# Side-chain requirements of a minibinder against the sulfurtransferase TusD

Target, TusD (possibly a single domain): MKYIYTVMVTSSIYSSQNSISSFIFSRTVLNLGHSIYSVFFYGDGIFNGVTTSNMKNVHYINIEEEWKKIHDLHNVKLYLCINSLIQRGVVTKNADLGKEKNKKNISKAFSIVGFSRFLKSVKKSNRFMQF

Starting binder, 86 residues: MKIEIGPEDARTPAHLPYDLPDPSSFRKSGSITVRQEGDIVAIDISGLSDEEEDKLIEKLAEFLSKTDFKSAEEAAEKIAEFLEKQ

Predicted structure:
Amino acid sequence: MKYIYTVMVTSSIYSSQNSISSFIFSRTVLNLGHSIYSVFFYGDGIFNGVTTSNMKNVHYINIEEEWKKIHDLHNVKLYLCINSLIQRGVVTKNADLGKEKNKKNISKAFSIVGFSRFLKSVKKSNRFMQF
Amino acid sequence: MKIEIGPEDARTPAHLPYDLPDPSSFRKSGSITVRQEGDIVAIDISGLSDEEEDKLIEKLAEFLSKTDFKSAEEAAEKIAEFLEKQ
């Protein structure tokens, strides 16, 4: 049996083991031959995709790079919630109209999306996991 | 951690609790609990080292990969049974 997952991540690596657990879960199900349509980073979870969150050197896992590897290897969509980014000051509301200057701190493996894209992912999936 | 059994229209994560953990509401310690909340199975893991949690998540992912559920009630029962044996 093959399952298609949507995974939602609500925490950063700085505040909770749940962020690391979400990555381990995702990697494990992909290695077992299942699919992930998207990983949706919500609330504090958006910091998994923000470049400045990984300015530290060898003593921190670089979770952004690890998610990028999964994206590149398995074609997993990595979604950052636009409202969560605005609320946390990572992007401004006006810059979301296509200005690249507000994307300097966001890896190209991640896409900034609204809730409708997340709902599409869930509808395309037969399993949902929230961390 | 929460798992929804099967895809459902209009029962997307918008129906799930938006609650971020409140330290005062997080009263579980040293235990794994499994609760059913409608169509959702909520799994709370605490009291494990990072390494123990990593291994448990791998085992849980393997179990879920091999198991179909007919309902959230069946899922809660089988997941609880699996986790108790770990």

In the starting complex, the binder's first strand paired with the target strand running from Arg127 to Phe131. Its second helix lay along the target helix bearing Gln17, Ser21, Ile24, Phe25, Thr28 and Leu32, while its first helix reached target Tyr42, Phe118, Val122 and Phe128.

All structures and outcomes here were computed, and none was measured. Each variant was built on, and compared with, the best design so far, termed the reference. Replacements always denote binder residues.

## 1. p.Pro7Ile, p.Asp54Glu and p.Ile57Val

This variant was expected neither to help nor to hurt, and the starting design remained the reference. Binder Val57 touched target Ser21, Ile24 and Phe25, as isoleucine had. Glu54 kept the hydrogen bond to target Gln17 and also reached Ile20, while Ile7 only grazed target Asn126. Both helix replacements conserved the original chemistry, which probably explains their tolerance.

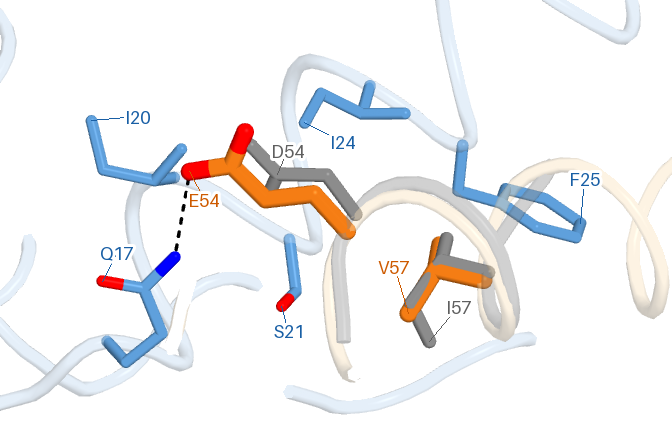
p.Ile57Val and p.Asp54Glu beside target Gln17, Ile24 and Phe25, with old side chains gray, new ones orange and target residues blue. Each close-up shows one of several predicted models, with close polar atoms joined by dashes; the text counts only contacts that most of the models share.

## 2. p.Lys2Glu and p.Phe69Asn

The calculation strongly disfavored this pair, yielding no reliable complex. Binder Lys2 had bonded to target Gln130 through its backbone, and Phe69 had merely brushed target Arg127. These contacts did not explain the loss, although charge reversal or removal of an aromatic ring might have mattered.

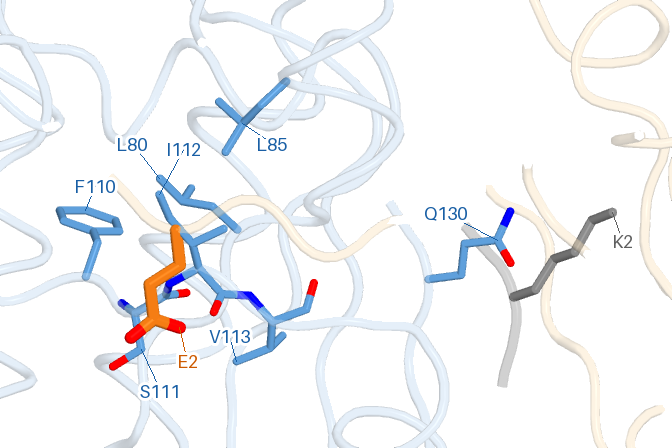
p.Lys2Glu, laid onto the earlier pose, near target Val113 and Gln130.

## 3. p.Ala61Val and p.Ser65Lys

These replacements were predicted to diminish binding sharply, and the binder could not be placed with confidence. Its Ala61 had rested against target Phe25 and Thr28, and its Ser65 against target His34. Enlarging two small residues on the contact face may have held the helices apart.

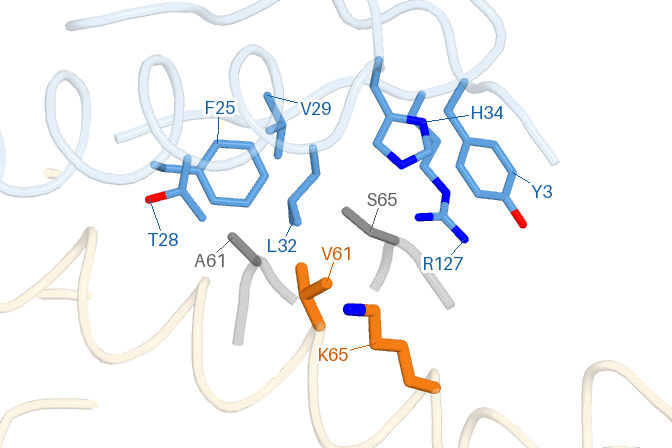
p.Ala61Val and p.Ser65Lys, laid onto the earlier pose, with target Phe25, Thr28 and His34.

## 4. p.Leu20Val and p.Ala61Gly

This combination was expected to hurt greatly and gave no dependable pose. Binder Leu20 had no steady target contact. Glycine at 61 removed the methyl group facing target Phe25 and Thr28, and it tends to destabilize helices. Together with variant 3, this suggested a space sized for alanine, though neither variant isolated the position.

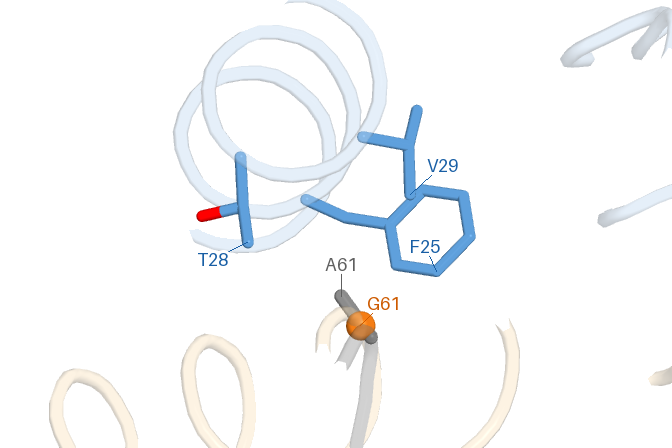
p.Ala61Gly opposite target Phe25, Thr28 and Val29.

## 5. p.Met1Phe and p.Pro7Tyr

The calculation had no clear preference between this variant and the reference. The pose shifted: binder Phe1 barely reached target Phe128, whereas methionine had lain against Met129 and Phe131. Binder Tyr7 met target Gln17, and binder Ile3 formed backbone bonds to target Phe128 and Gln130. The strand apparently had more than one comparable arrangement.

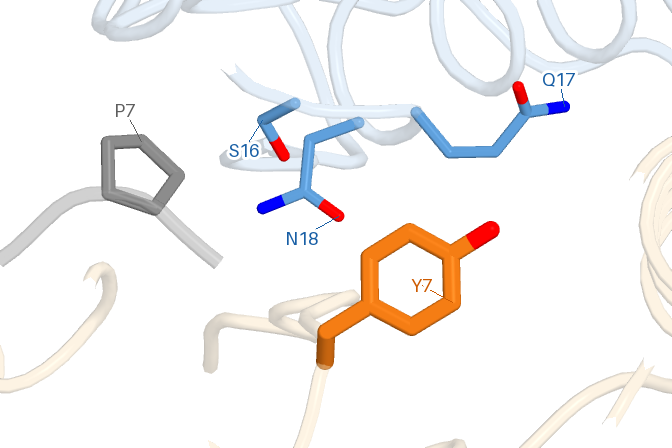
p.Pro7Tyr near target Ser16, Gln17 and Asn18, with the old binder laid onto the new pose.

## 6. p.Gly6Lys, p.Glu62Phe and p.Ser65Gly

Binding was predicted to diminish with this set. In a shifted pose, binder Lys6 found no steady partner, and Phe62 touched target Leu32 just as glutamate had. Gly65 exchanged packing against target His34 for a backbone hydrogen bond. The added ring thus gained no new partner, while glycine may have left a gap.

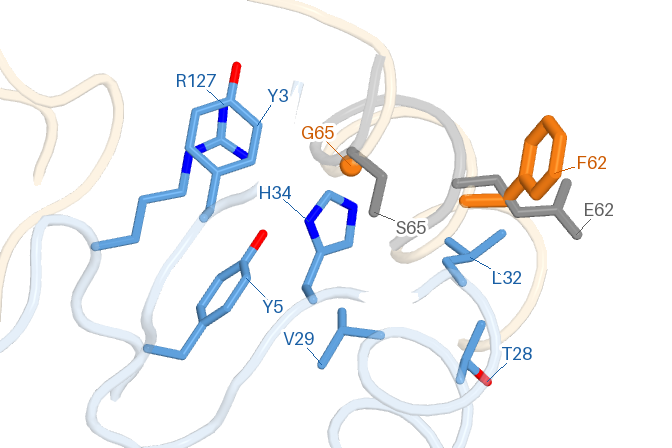
p.Ser65Gly and p.Glu62Phe near target Leu32 and His34.

## 7. p.Leu16Tyr, p.Glu58Asn and p.Asp68Tyr

This variant was disfavored by the calculation. Binder Tyr16 gained contacts that leucine had lacked, with target Met8, Phe115, Phe118 and Phe128. However, Asn58 traded packing on target Ile24 for a hydrogen bond to Thr28, and Tyr68 lost the aspartate's hydrogen bond to target Tyr3. Losses along the second helix and its following loop may have outweighed the new packing.

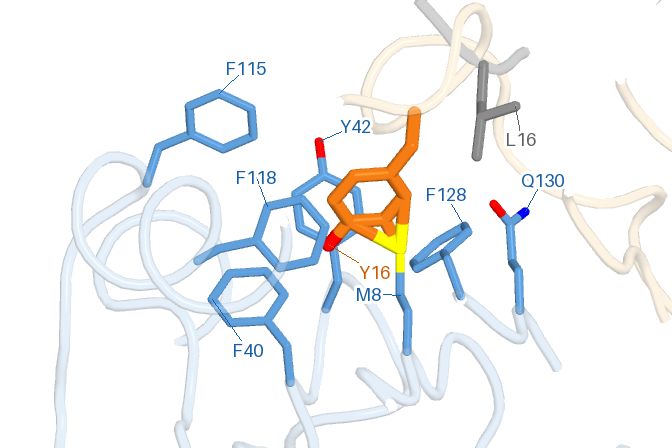
p.Leu16Tyr among target Met8, Phe115, Phe118 and Phe128.

## 8. p.Asp50Asn and p.Ile57Leu

A large drop in binding was predicted, with no trustworthy pose. Binder Asp50 had touched target Gln17, and Ile57 had sat among target Ser21, Ile24 and Phe25. Leucine branches farther from the backbone than isoleucine or the tolerated valine, so shape may have mattered, although the lost charge at 50 could also have been responsible.

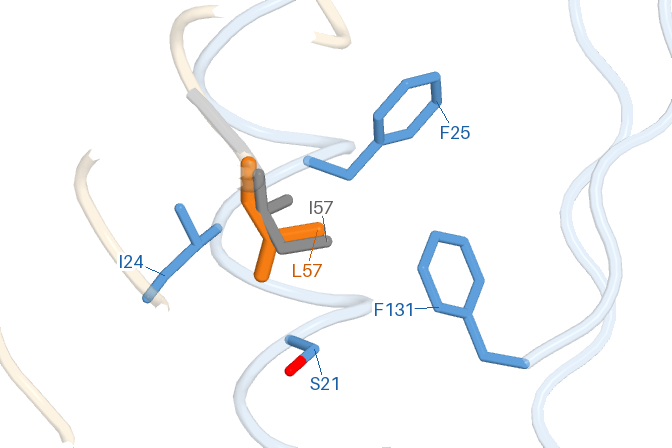
p.Ile57Leu beside target Ser21, Ile24, Phe25 and Phe131.

## 9. p.Met1Leu, p.Leu20Phe and p.Leu64Phe

Predicted binding was essentially unchanged. Binder Phe64 retained the contact with target Phe25 and the backbone bond to Arg127, and additionally reached Met129. Leu1 gave up the methionine's packing, and Phe20 made no steady target contact. Position 64 seemed able to accommodate a phenyl ring.

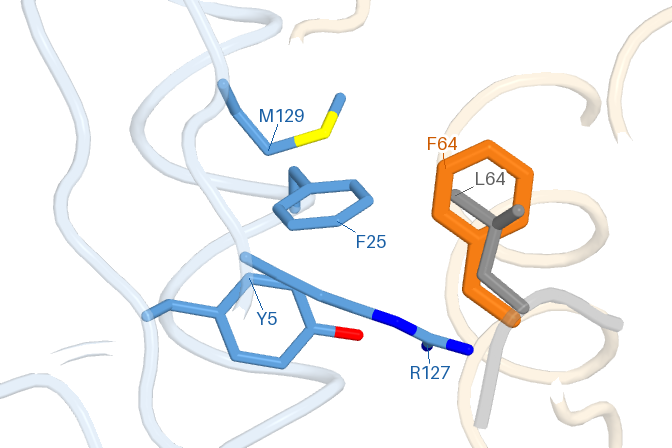
p.Leu64Phe with target Tyr5, Phe25, Arg127 and Met129.

## 10. p.Pro7His and p.Ile57Tyr

The pair was heavily disfavored by the calculation, which left the binder's position uncertain. Binder Pro7 had no steady contact, and variants with isoleucine or tyrosine there had been neutral. The likelier cause was Tyr57, whose ring may have been too large for the space among target Ser21, Ile24 and Phe25.

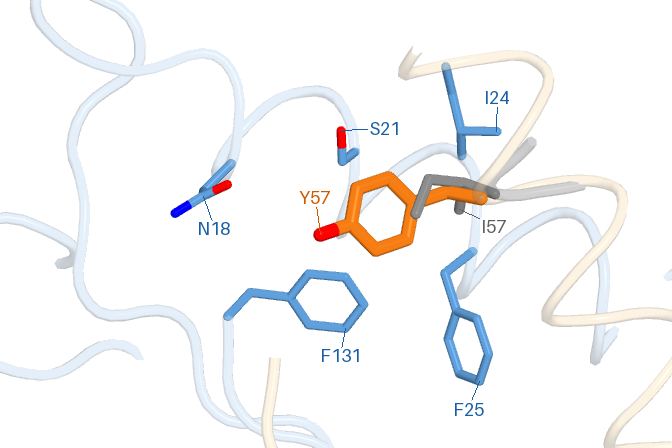
p.Ile57Tyr beside target Ser21, Ile24, Phe25 and Phe131.

## 11. p.Glu58Ser, p.Glu62Phe and p.Ser65Lys

These replacements were expected to hurt severely, and no convincing complex emerged. The original binder residues had met target Ile24, Leu32 and His34, respectively. As in variant 3, a long, charged lysine at 65 may have fitted poorly, but removing two glutamates confounded that reading.

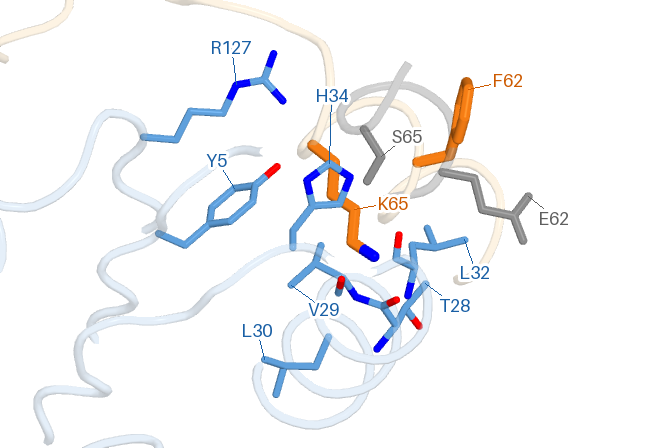
p.Ser65Lys and p.Glu62Phe, laid onto the earlier pose, near target Val29, Leu32 and His34.

## 12. p.Pro7Glu and p.Leu64Trp

This variant was predicted to diminish binding greatly and lacked a credible pose. Binder Leu64 had lain against target Phe25, where phenylalanine had also been accepted. Tryptophan's double ring may have exceeded the available room, although the new charge at 7 could not be excluded.

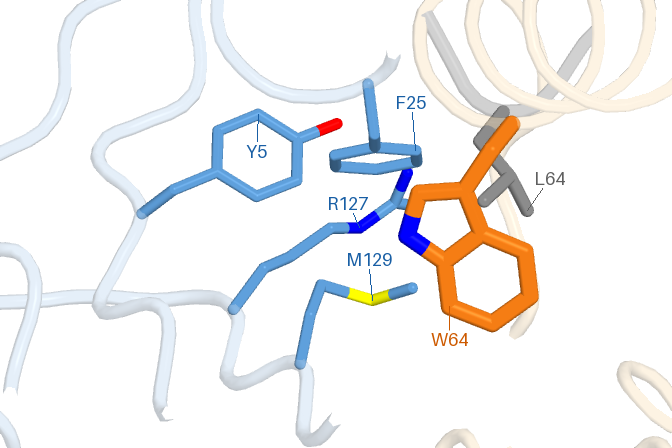
p.Leu64Trp with target Tyr5, Phe25, Arg127 and Met129.

## 13. p.Pro17Leu and p.Ser65Val

The calculation favored this variant, which became the reference. Binder Val65 packed against target Tyr5 and Val29 as well as His34, and binder Phe69 settled against target Arg127. Binder Leu17 only skimmed target Met8, as proline had skimmed Gln130. Valine plausibly filled a largely nonpolar recess better than serine, glycine or lysine, though Leu17 may have contributed.

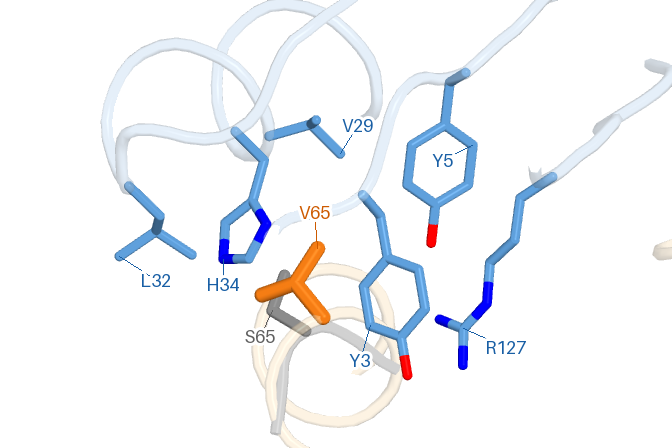
p.Ser65Val among target Tyr5, Val29, Leu32 and His34.

## 14. p.Glu58Asn and p.Leu64Ala

Against the new reference, this pair was expected to hurt considerably. Binder Glu58 had packed on target Ile24 and formed a salt bridge with Arg27; asparagine offered only a hydrogen bond to Thr28. Ala64 kept its backbone bond to target Arg127 but no longer reached Phe25, and binder Asp68 lost its bond to target Tyr3. Both shorter side chains probably loosened the helix's fit.

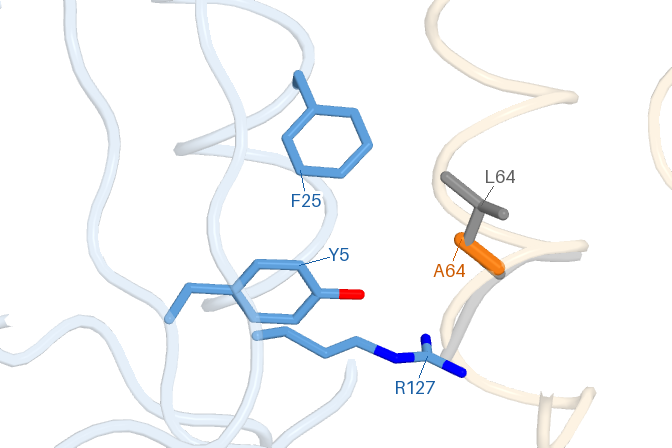
p.Leu64Ala near target Tyr5, Phe25 and Arg127.

## 15. p.Met1Gly and p.Glu62Lys

These replacements were predicted to diminish binding. Binder Lys62 still touched target Leu32, but Gly1 lost the packing on target Met129 and Phe131. The pose moved, and binder Lys2 and Glu4 lost their backbone bonds to target Gln130 and Phe128. Because variants with phenylalanine or leucine at 1 had been neutral, the disrupted pairing seemed a likelier cause than the absence of methionine itself.

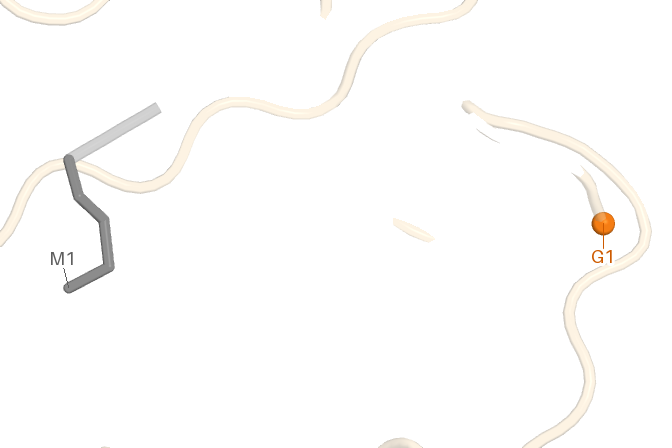
p.Met1Gly, with the old binder laid onto the new pose and no target residue close enough to draw.

## 16. p.Glu4Arg, p.Ile5Phe and p.Ala10Ile

This set was predicted to boost binding substantially and became the reference. The strand pairing slid by two residues. Binder Arg4 bonded to target Gln130 through both backbone and side chain, and binder Gly6 took over the pairing with target Phe128. At positions previously without steady contact, Phe5 packed on target Arg127 and Met129, and Ile10 on target Val122. Binder Ile3 reached target Phe131 as binder Met1 released it.

The Gly6 pairing had also appeared in the neutral variant 1, so the gain probably depended on the new side chains, whose individual contributions were not separated.

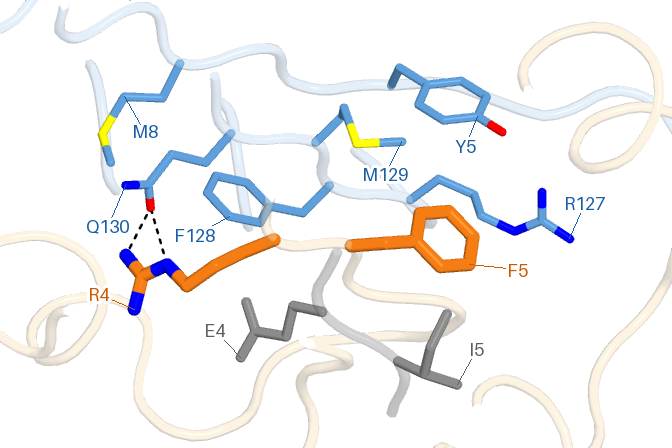
p.Glu4Arg and p.Ile5Phe along target Arg127 to Gln130, with the old binder laid onto the new pose.

## 17. p.Ile3Val and p.Asp54Leu

No appreciable change in binding was predicted, and variant 16 remained the reference. Binder Val3 preserved the contacts with target Met129 and Phe131. Leu54 lost the hydrogen bond to target Gln17 and packed on Ile20 and Ser21 instead of Ile24. The backbone of binder Asp50 now bonded to target Gln17, perhaps compensating.

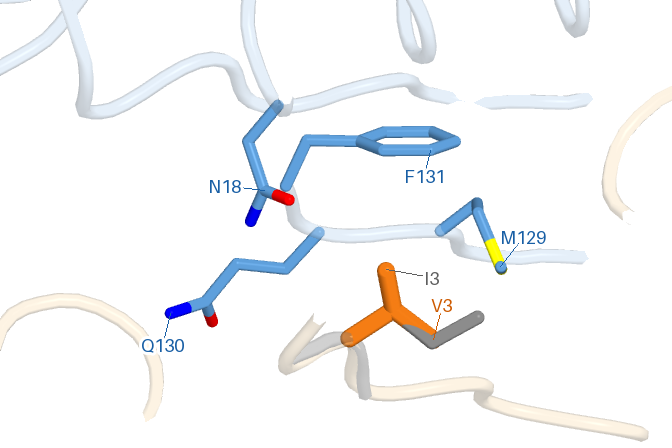
p.Ile3Val beside target Asn18, Met129, Gln130 and Phe131.

## 18. p.Arg11Pro, p.Pro13Leu and p.Asp54Leu

The calculation disfavored this combination. Binder Leu13 touched target Phe115 and Phe118 in place of Leu119 and Val122, while position 11 remained without steady contact. Binder Arg4 lost its side-chain bond to target Gln130, and binder Ile57 lost target Ile24 and Phe131. Since Leu54 had been tolerated with the same contacts in variant 17, removing one proline and adding another may have distorted the approach to the first helix.

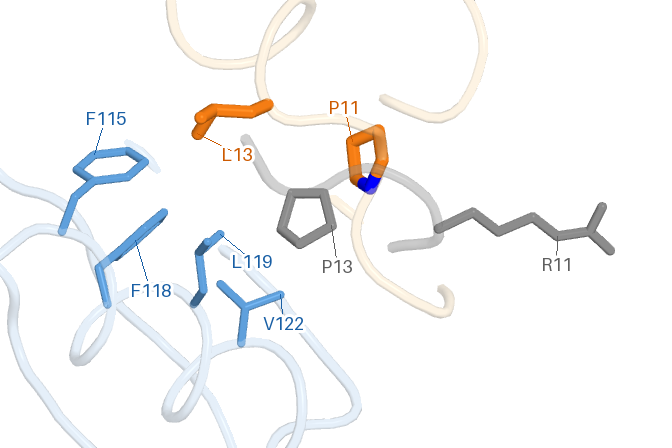
p.Pro13Leu and p.Arg11Pro near target Phe115, Phe118, Leu119 and Val122.

## The resulting design

Variant 16 was the best overall, carrying p.Glu4Arg, p.Ile5Phe, p.Ala10Ile, p.Pro17Leu and p.Ser65Val. It was strongly favored over the starting design, and its interface was predicted with confidence.

Final binder: MKIRFGPEDIRTPAHLLYDLPDPSSFRKSGSITVRQEGDIVAIDISGLSDEEEDKLIEKLAEFLVKTDFKSAEEAAEKIAEFLEKQ

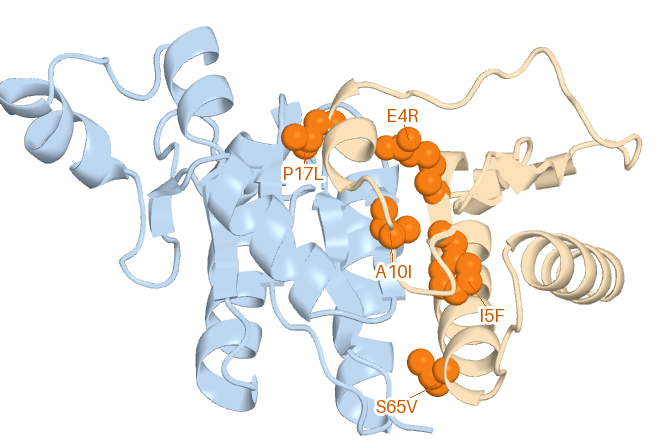
The whole final complex, with the target pale blue, the binder pale orange and side chains differing from the start as orange spheres.

## What TusD asked of a binder

The predictions favored a binder strand paired with target Phe128 and Gln130. This strand carried isoleucine or valine at 3 against target Met129 and Phe131, arginine at 4 bonding to Gln130, and phenylalanine at 5 against Arg127 and Met129. Nonpolar binder Ile10, Pro13, Leu16 and Leu17 covered the target patch around Phe115, Phe118 and Val122.

On the binder's second helix, they favored closely sized nonpolar side chains: isoleucine or valine at 57, alanine at 61 and leucine or phenylalanine at 64, all around target Phe25, with valine at 65 against target Tyr5, Val29 and His34. Binder Glu58, Glu62 and Asp68 were best retained, whereas position 54 was more permissive.

The predictions argued against leucine or tyrosine at 57, valine or glycine at 61, alanine or tryptophan at 64, lysine or glycine at 65, and loss of the strand pairing. Because every variant combined replacements, these preferences remained inferences from the pattern as a whole.